Designing a minibinder for ribosomal protein uS4

The target is small ribosomal subunit protein uS4.

Target sequence: MGDPRKLRNKYERPKKLWDVDRLRHDKALESEYGLKNMRELWRATAELKKYRREARRLLSLTDEERKDDAKKILTKLAKFGILKDGSVLDDVLSLEVRAVLERRLQTMVLRKGLALTSAQSRQLITHGFIAVNNKIVTRPGYLVSVAEESVLSHARPIELQSKVVEDKPPTPAEKPEVKVEEPAS

Starting binder: NEEEEEKKEIREYMEKKSKEFVEYAEEFMEEQEENGYNEEDIEAFEEVAADFYSQMGNLYERLLQ

Computed backbone of the complex, before any changes:
């Protein structure tokens, strides 16, 4: 459909040719956060767009109509450290994808000093050397909550008989998953 | 020259990222089939796709200049 009224809010094409700067910005983000490819950036962007769409919807409602739903989204984003406690719905509209990327396990491992580079962080995570609350997490894109920040640690790769079984796909456990045993022998 | 170097950079980016976007779209559709249709996820994906295609179109126009 070519009706301008239908398209003005969603799919309006940019008229300015600053996309070279954007291209370089995206390449810099991919490099800065050690993303394997752009799919990881697009997944983070999709999550952000879901939050922004919900916030826009809630801002069109009266305070009474949105009270519970606004609390839910703000509490969720604060739980993951994407927003600060006490933030408002307008702050959701100002979020950038960096706010989501900073909460990836790969990034948090680097920020906490458990790895020296984003590449090393990714390797440590995928090889099972990182634990969250004493449970091994092998997914670099796992979002670390504020509560989980203090329980990030190196898993102990000890006598090796306690390694996670590699045959089982390292399913992103929405919760606990495979745990490296401490040296129990 | 500088303009031709920039166009080469744009061309390489477009080729590589278009391939990656096709893979992303395929994985998204597989996840929807596996986990069930979710309208919020689909709308978010469509916005990402529209933005990607807009970016590619703008870059393509620059190559034609």
């Amino acid at each position: 459909m070519g009706d301008p009224r239908k398209l003005r809010n969603k799919y309006e094409r940019p008229k300015k040719l600053w996309d070279v700067d954007r291209l370089r910005h995206d390449k810099a983000l991919e490099s800065e956060y050690g993303l394997k490819n752009m799919r990881e950036l697009w997944r983070a962007t999709a999550e952000l767009k879901k939050y922004r769409r919900e916030a826009r919807r809630l801002l069109s409602l009266t305070d009474e109509e949105r009270k519970d739903d606004a609390k839910k989204i703000l509490t969720k984003l604060a739980k993951f450290g994407i927003l600060k406690d006490g933030s408002v719905l307008d702050d959701v509209l100002s979020l950038e994808v960096r706010a989501v990327l900073e909460r990836r396990l790969q990034t948090m491992v680097l920020r906490k000093g458990l790895a020296l580079t984003s590449a090393q962080s990714r390797q440590l995570i995928t090889h099972g050397f990182i634990a969250v609350n004493n449970k091994i997490v092998t997914r670099p894109g796992y979002l670390v909550s504020v509560a989980e920040e203090s329980v990030l640690s190196h898993a102990r790769p000890i006598e090796l008989q306690s390694k996670v079984v590699e045959d089982k796909p390292p399913t992103p456990a929405e919760k606990p998953e495979v745990k490296v045993e401490e040296p129990a022998s | 020259n500088e303009e031709e170097e920039e166009k080469k950079e744009i061309r390489e980016y477009m080729e590589k990222k278009s391939k990656e976007f096709v893979e992303y779209a395929e994985e998204f559709m597989e996840e929807q089939e596996e986990n069930g249709y979710n309208e919020e996820d689909i709308e978010a994906f469509e916005e990402v796709a529209a933005d990607f295609y807009s970016q590619m179109g703008n870059l393509y126009e620059r190559l034609l200049q």

All structures and outcomes here come from computer prediction, not measurement, so real binding may differ.

The first mutant puts E31K and E43L into the starting binder, which serves as the template until something beats it. The binder's Glu31 and Glu43 form salt bridges with the target's Arg43 and Arg53, respectively. As for this pair, the binder is predicted to end up binding worse. The mutant cannot be placed reliably on the target and is dropped. A lysine facing an arginine is a plausible culprit, though neither substitution is made alone.

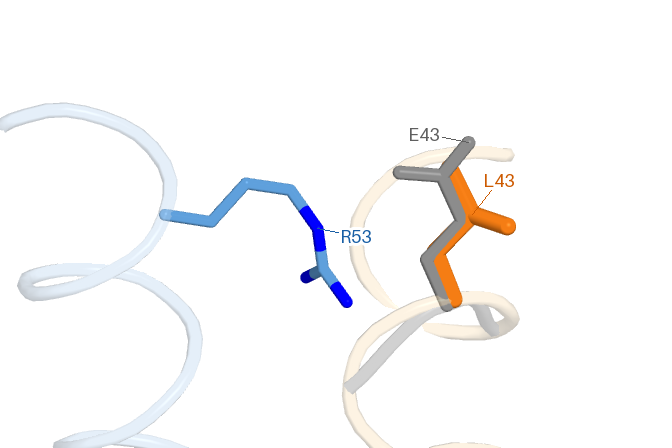
E43L beside the target's Arg53, with the old side chain in gray, the new one in orange and target residues in blue. These views use one predicted model apiece and draw its polar contacts as dashes; the description keeps to bonds found in a majority of the models.

Next come D41I in the binder's second helix, where Asp41 pairs with the target's Lys50, and L59N, where Leu59 rests against the target's Asp19 and Leu23. On this prediction, they would make binding much weaker. No trustworthy complex emerges. Isoleucine cannot form the salt bridge and asparagine is a poor stand-in for a greasy side chain, so either could be responsible.

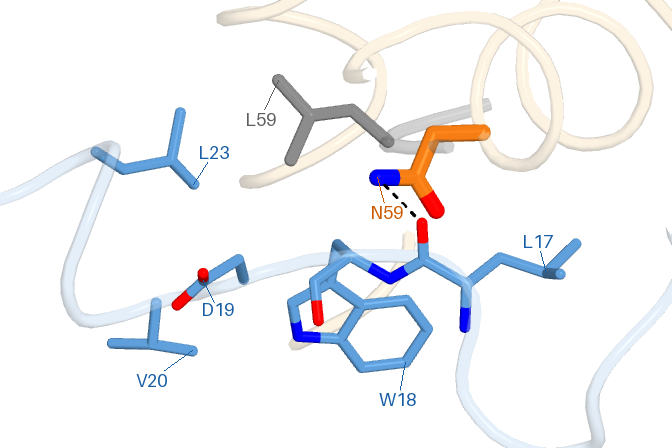
L59N near the target's Trp18, Asp19, Val20 and Leu23.

Another mutant combines A50V and Q55F. The binder's Ala50 has no consistent target contact, while its Gln55 lies against the target's Arg22. With these substitutions, the predicted hold on the target loosens sharply, and the binding arrangement becomes uncertain. Valine suits a helix less well than alanine, and phenylalanine has no polar tip for a charged neighborhood, but the two effects cannot be separated.

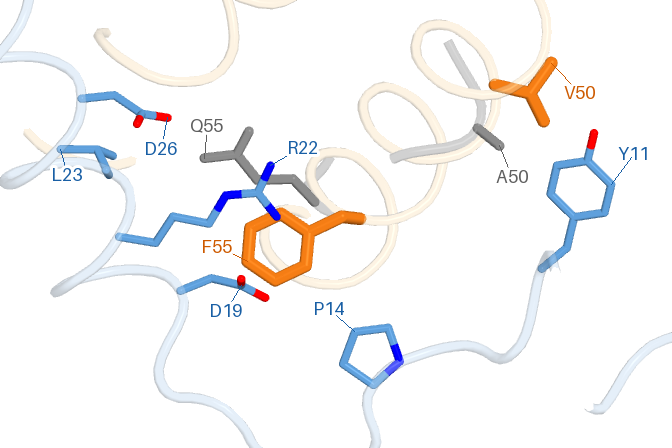
Q55F and A50V, with target residues including Asp19, Arg22, Leu23 and Asp26.

E6L changes a glutamate in the binder's first helix that leans on the target's Val20. If it goes ahead, the template is expected to be outperformed as a binder. Leu6 touches the same valine, and the likely benefit is that a hydrophobic surface now meets a hydrophobic partner instead of a charged one. This mutant becomes the template.

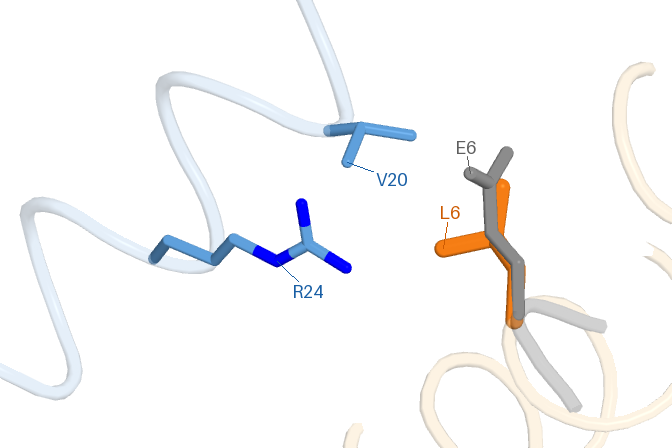
E6L with the target's Val20 and Arg24.

Now E43L is paired with Q55Y. In the template, Glu43 meets the target's Arg53 through packing, a salt bridge and a backbone hydrogen bond, and Gln55 touches the target's Arg22. These substitutions in the binder are expected to raise affinity, and both are kept. Leu43 still packs against Arg53, which gains a salt bridge from the binder's Glu40. Tyr55 lies against the target's Asp19 and Arg22 and hydrogen bonds to its Asp26 and the backbone of its Leu23. A ring with a hydroxyl seems well suited to this partly polar patch, although the earlier phenylalanine came with a different partner and is not a clean comparison.

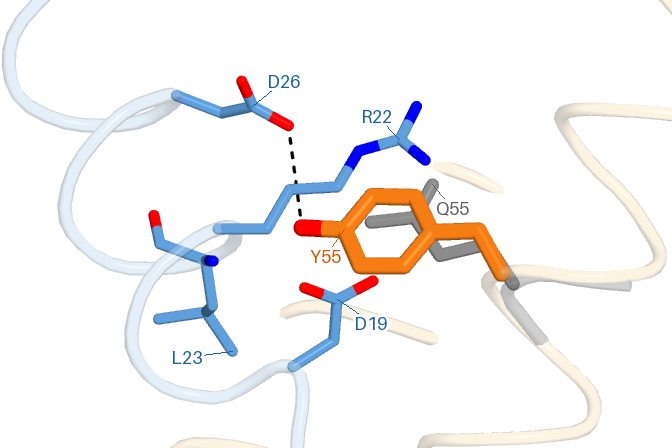
Q55Y among the target's Asp19, Arg22, Leu23 and Asp26.

S18L and E40D follow. The binder's Ser18 makes no lasting contact, and its Glu40 holds that new bridge to the target's Arg53. If this mutant is tested, it should come out far behind the template in predicted binding. Its position on the target is unresolved. Aspartate has a shorter reach and is less favorable in a helix, but S18L may also contribute.

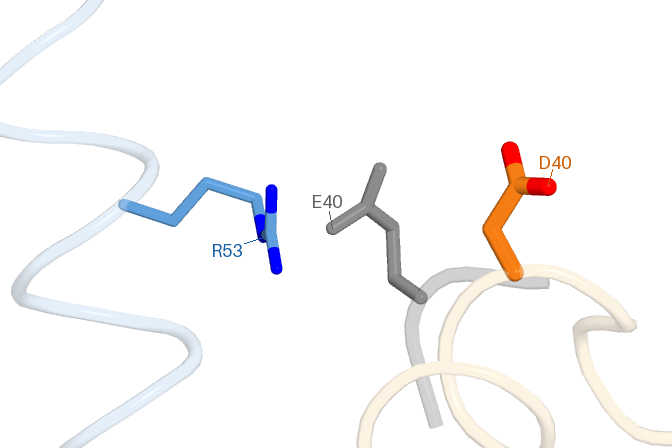
E40D beside the target's Arg53.

E27P and E47K each replace an acid on the binder: Glu27 bridges the target's Arg39 and Arg43, and Glu47 bridges its Lys49 and Arg53. As for these substitutions, the binder ends up binding far worse in the prediction, with no dependable placement. Proline tends to break a helix, and lysine brings positive charge to a basic patch, so both are suspects.

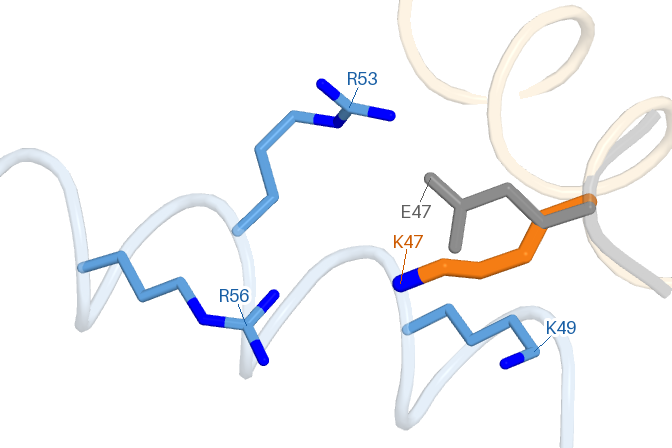
E47K with the target's Lys49, Arg53 and Arg56.

A50W enlarges the binder's Ala50, which has no regular partner on the target. On this prediction, it would make binding much weaker. The complex is too uncertain to read contacts from. Since the mutant containing valine here also fared badly, the position may need a small, helix-friendly residue.

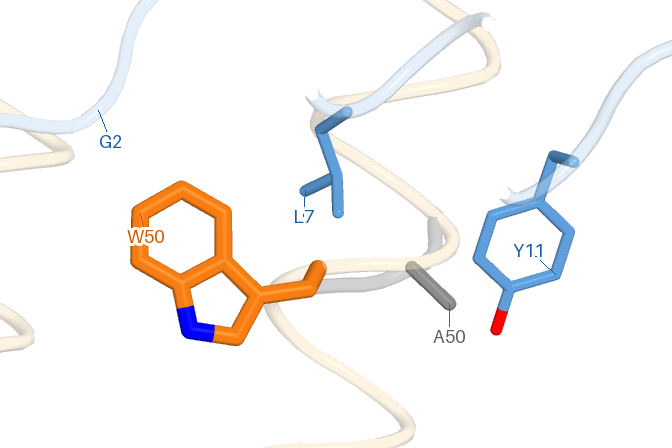
A50W with the target's Gly2, Leu7 and Tyr11.

K17A and E23Q both sit in the binder's first helix. Lys17 bridges the target's Glu30 and touches its Met38, while Glu23 hydrogen bonds to its Asn37. With this pair, the modelled hold on the target tightens, giving a new template. Ala17 gives up the bridge but stays against Met38, which the binder's Tyr13 and Glu20 now also touch. Gln23 packs against the target's Arg39 and hydrogen bonds to it. In the second helix, Glu47 trades the target's Lys49 for Arg56 as a salt bridge partner, and Glu40 loses its bridge. Perhaps the smaller residue lets the helix settle around Met38, though the credit belongs to the pair.

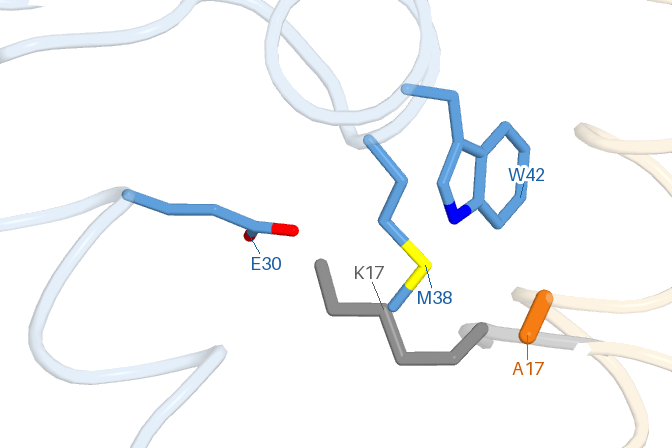
K17A near the target's Glu30, Met38 and Trp42.

Then come E20K and E27M. The binder's Glu20 packs against the target's Met38 and Trp42 and hydrogen bonds to the Met38 backbone, while its Glu27 bridges the target's Arg39 and Arg43. If they go ahead, the template is predicted to remain by far the better binder. No convincing complex forms in the model. Both mutants lacking Glu27 fare poorly, which fits a need for acid beside these arginines, though each carries a charge reversal elsewhere.

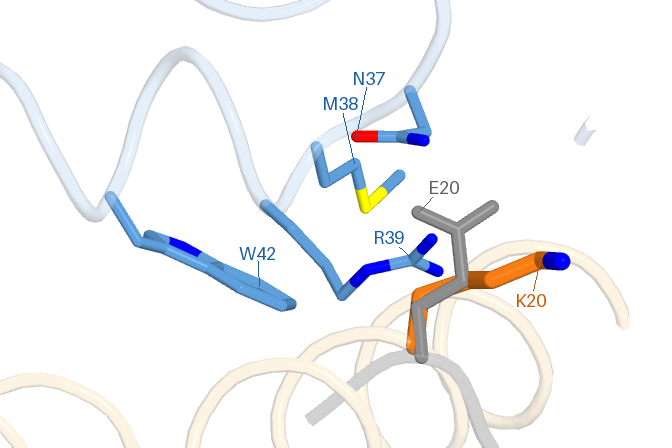
E20K with the target's Asn37, Met38, Arg39 and Trp42.

E2P alters Glu2, at the start of the binder's first helix and without a stable target contact. This substitution in the binder is expected to lower affinity greatly, and the mutant has no well-defined position. Proline is often tolerated at the start of a helix, and the contacts do not explain the result.

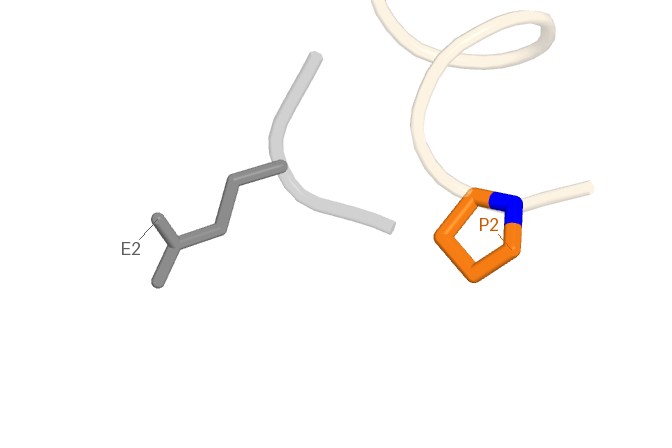
E2P, with no target residue close enough to draw.

E26K and Y60R change one residue in each binder helix, neither in steady contact with the target. If this mutant is tested, it should come out ahead of the template in predicted binding, so it takes over. The new side chains also stay out of the interface. Elsewhere, the binder's Lys16 reaches the target's Met38 and its Asn58 touches Asp19, but its Gln23 loses the hydrogen bond to Arg39 and its Glu40 sits near the like-charged Glu54. These mixed changes offer no clear explanation, and the effect is presumably indirect.

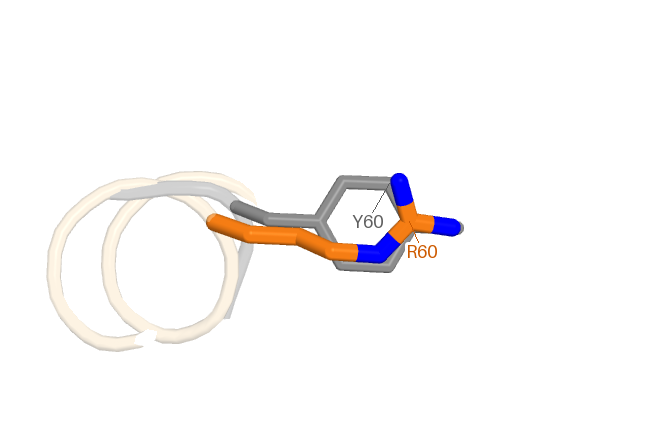
Y60R, with no target residue close enough to draw.

E40D now returns alone, at a point where the binder's Glu40 merely lies near the target's Glu54. As for this substitution, the binder is predicted to end up binding far worse. Asp40 only grazes the target's Arg53, and the whole binder shifts, its Leu6 and Glu9 losing contacts with the target's Val20, Leu23 and Arg24. With no salt bridge at stake this time, aspartate's weaker helix preference is a better guess than reach, and would fit both E40D mutants.

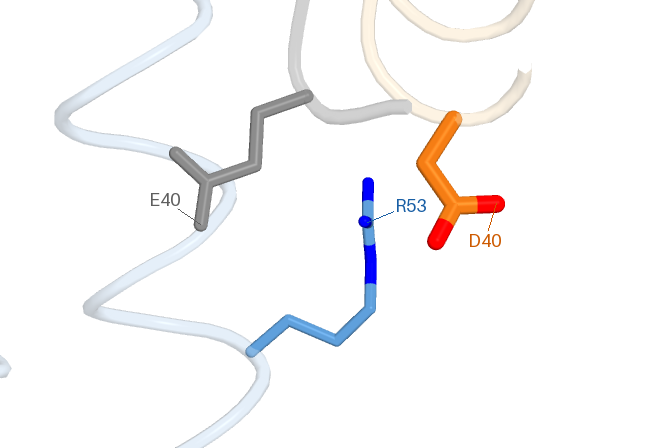
E40D and the target's Arg53.

A17R and A44E enlarge two binder alanines: Ala17 touches the target's Met38, and Ala44 its Ala46 and Lys50. On this prediction, they would make binding much weaker. Yet Arg17 bridges the target's Glu30 while still touching Met38, and Glu44 bridges its Arg53. The cost appears in packing, as Glu44 loses Ala46 and the binder's Tyr13 and Lys16 lose Met38. Its Glu20 also ends up near the negative Glu30. Long side chains at either position may prop the surfaces apart, outweighing the new salt bridges.

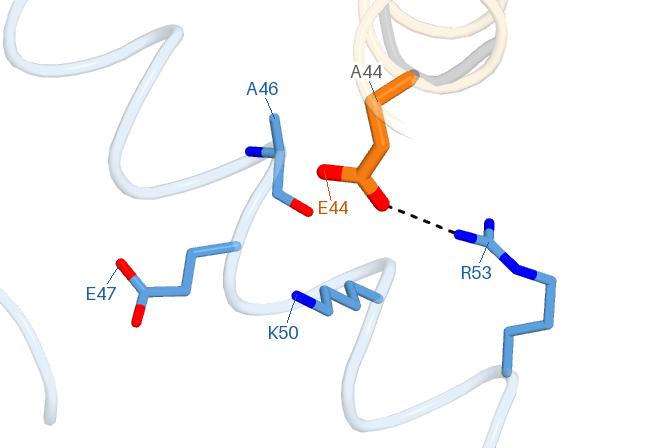
A44E with the target's Ala46, Glu47, Lys50 and Arg53.

E20N and Y24W involve neighbors on the binder's first helix. Glu20 lies against the target's Asn37, Met38 and Trp42, and Tyr24 against its Arg39 and Trp42. With these substitutions, the computed hold loosens greatly. The binder moves, leaving Asn20 just brushing the target's Tyr11 and Trp24 without a steady partner. Disturbed packing around Trp42 is a likely cause, though it cannot be assigned to either substitution.

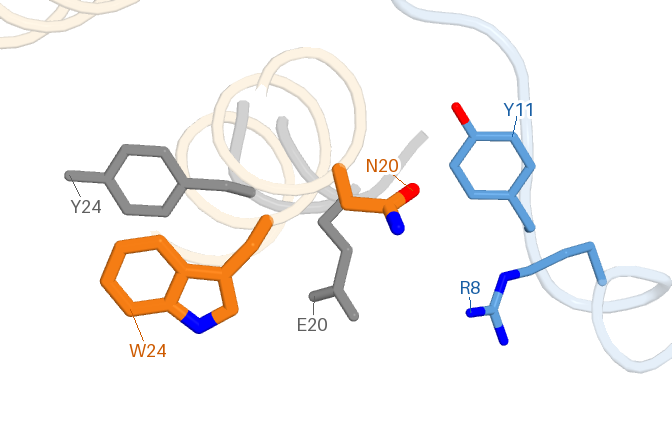
Y24W and E20N with the target's Arg8 and Tyr11.

E9D shortens the binder's Glu9, which packs against the target's Leu23 and bridges its Arg24 and Lys27. If it goes ahead, the template is expected to stay much the better binder. The mutant cannot be placed with any certainty. Charge alone seems insufficient here, probably because glutamate's length and helix preference matter too.

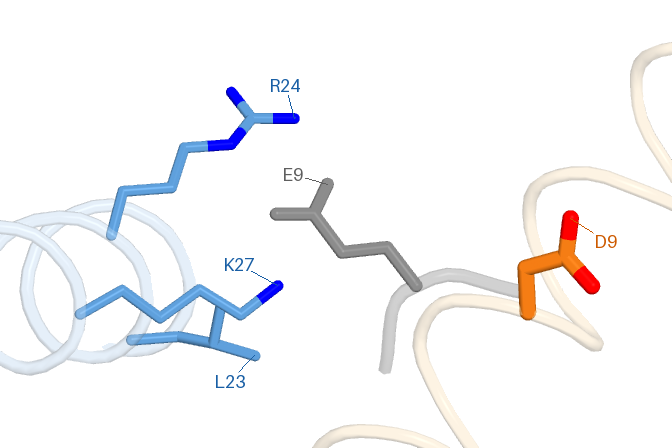
E9D with the target's Leu23, Arg24 and Lys27.

E9M replaces that same bridging glutamate, together with R62M at a binder arginine that has no steady target contact. These substitutions in the binder are expected to lower affinity. Met9 keeps the packing against the target's Leu23 but loses the salt bridges, while Met62 touches the target's Lys16 and Val20. The added packing apparently does not repay the lost charge pairing, so the template stands.

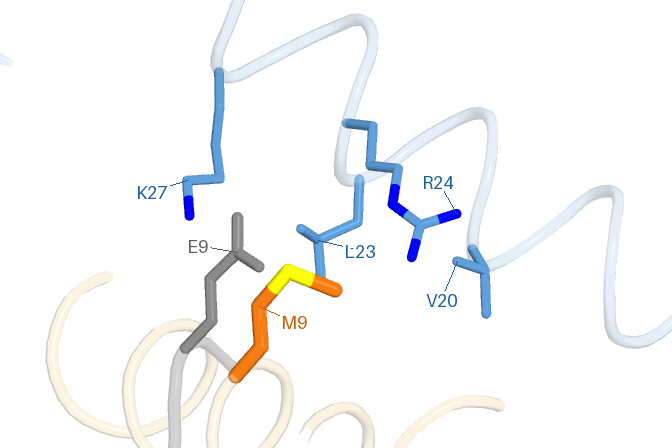
E9M with the target's Val20, Leu23, Arg24 and Lys27.

The best design carries E6L, K17A, E23Q, E26K, E43L, Q55Y and Y60R. It has a confidently modelled interface and is predicted to bind far better than the starting binder.

Its sequence: NEEEELKKEIREYMEKASKEFVQYAKEFMEEQEENGYNEEDILAFEEVAADFYSYMGNLRERLLQ

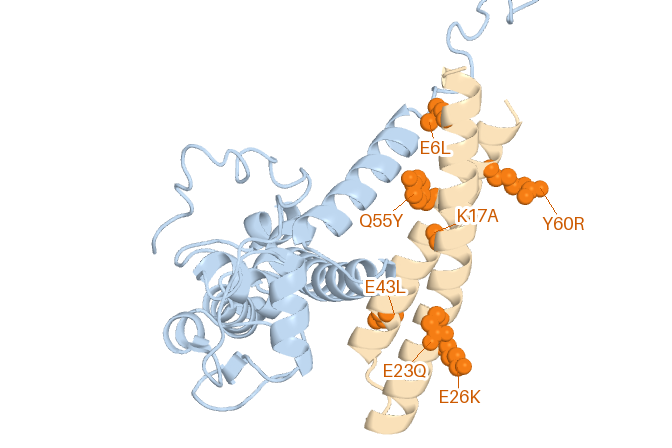
The final complex, with the target in pale blue, the binder in pale orange and the side chains that differ from the start as orange spheres.

For this target, the predictions favor two helices that surround a packed center with acids. The binder's Glu20, Phe21, Tyr24, Val48 and Phe52 cover the target's Trp42, while its Tyr13, Lys16 and Ala17 gather around Met38. Binder position 6 prefers leucine against the target's Val20, and position 55 appears to suit tyrosine beside the target's Asp19, Arg22 and Leu23.

Among the binder's acids, Glu9 pairs with the target's Arg24 and Lys27, Glu27 with Arg39 and Arg43, Glu31 with Arg43, Asp41 with Lys50, Glu47 with Arg53 and Arg56, and Asp51 with Arg22. Much of the evidence for keeping them comes from paired substitutions, and not every bridge is needed, since position 43 accepts leucine.

The predictions also favor keeping binder positions 17, 44 and 50 small. They argue against proline in the first helix, aspartate in place of Glu9 or Glu40, positive charge facing the target's basic patches, and salt bridges gained at the expense of close packing.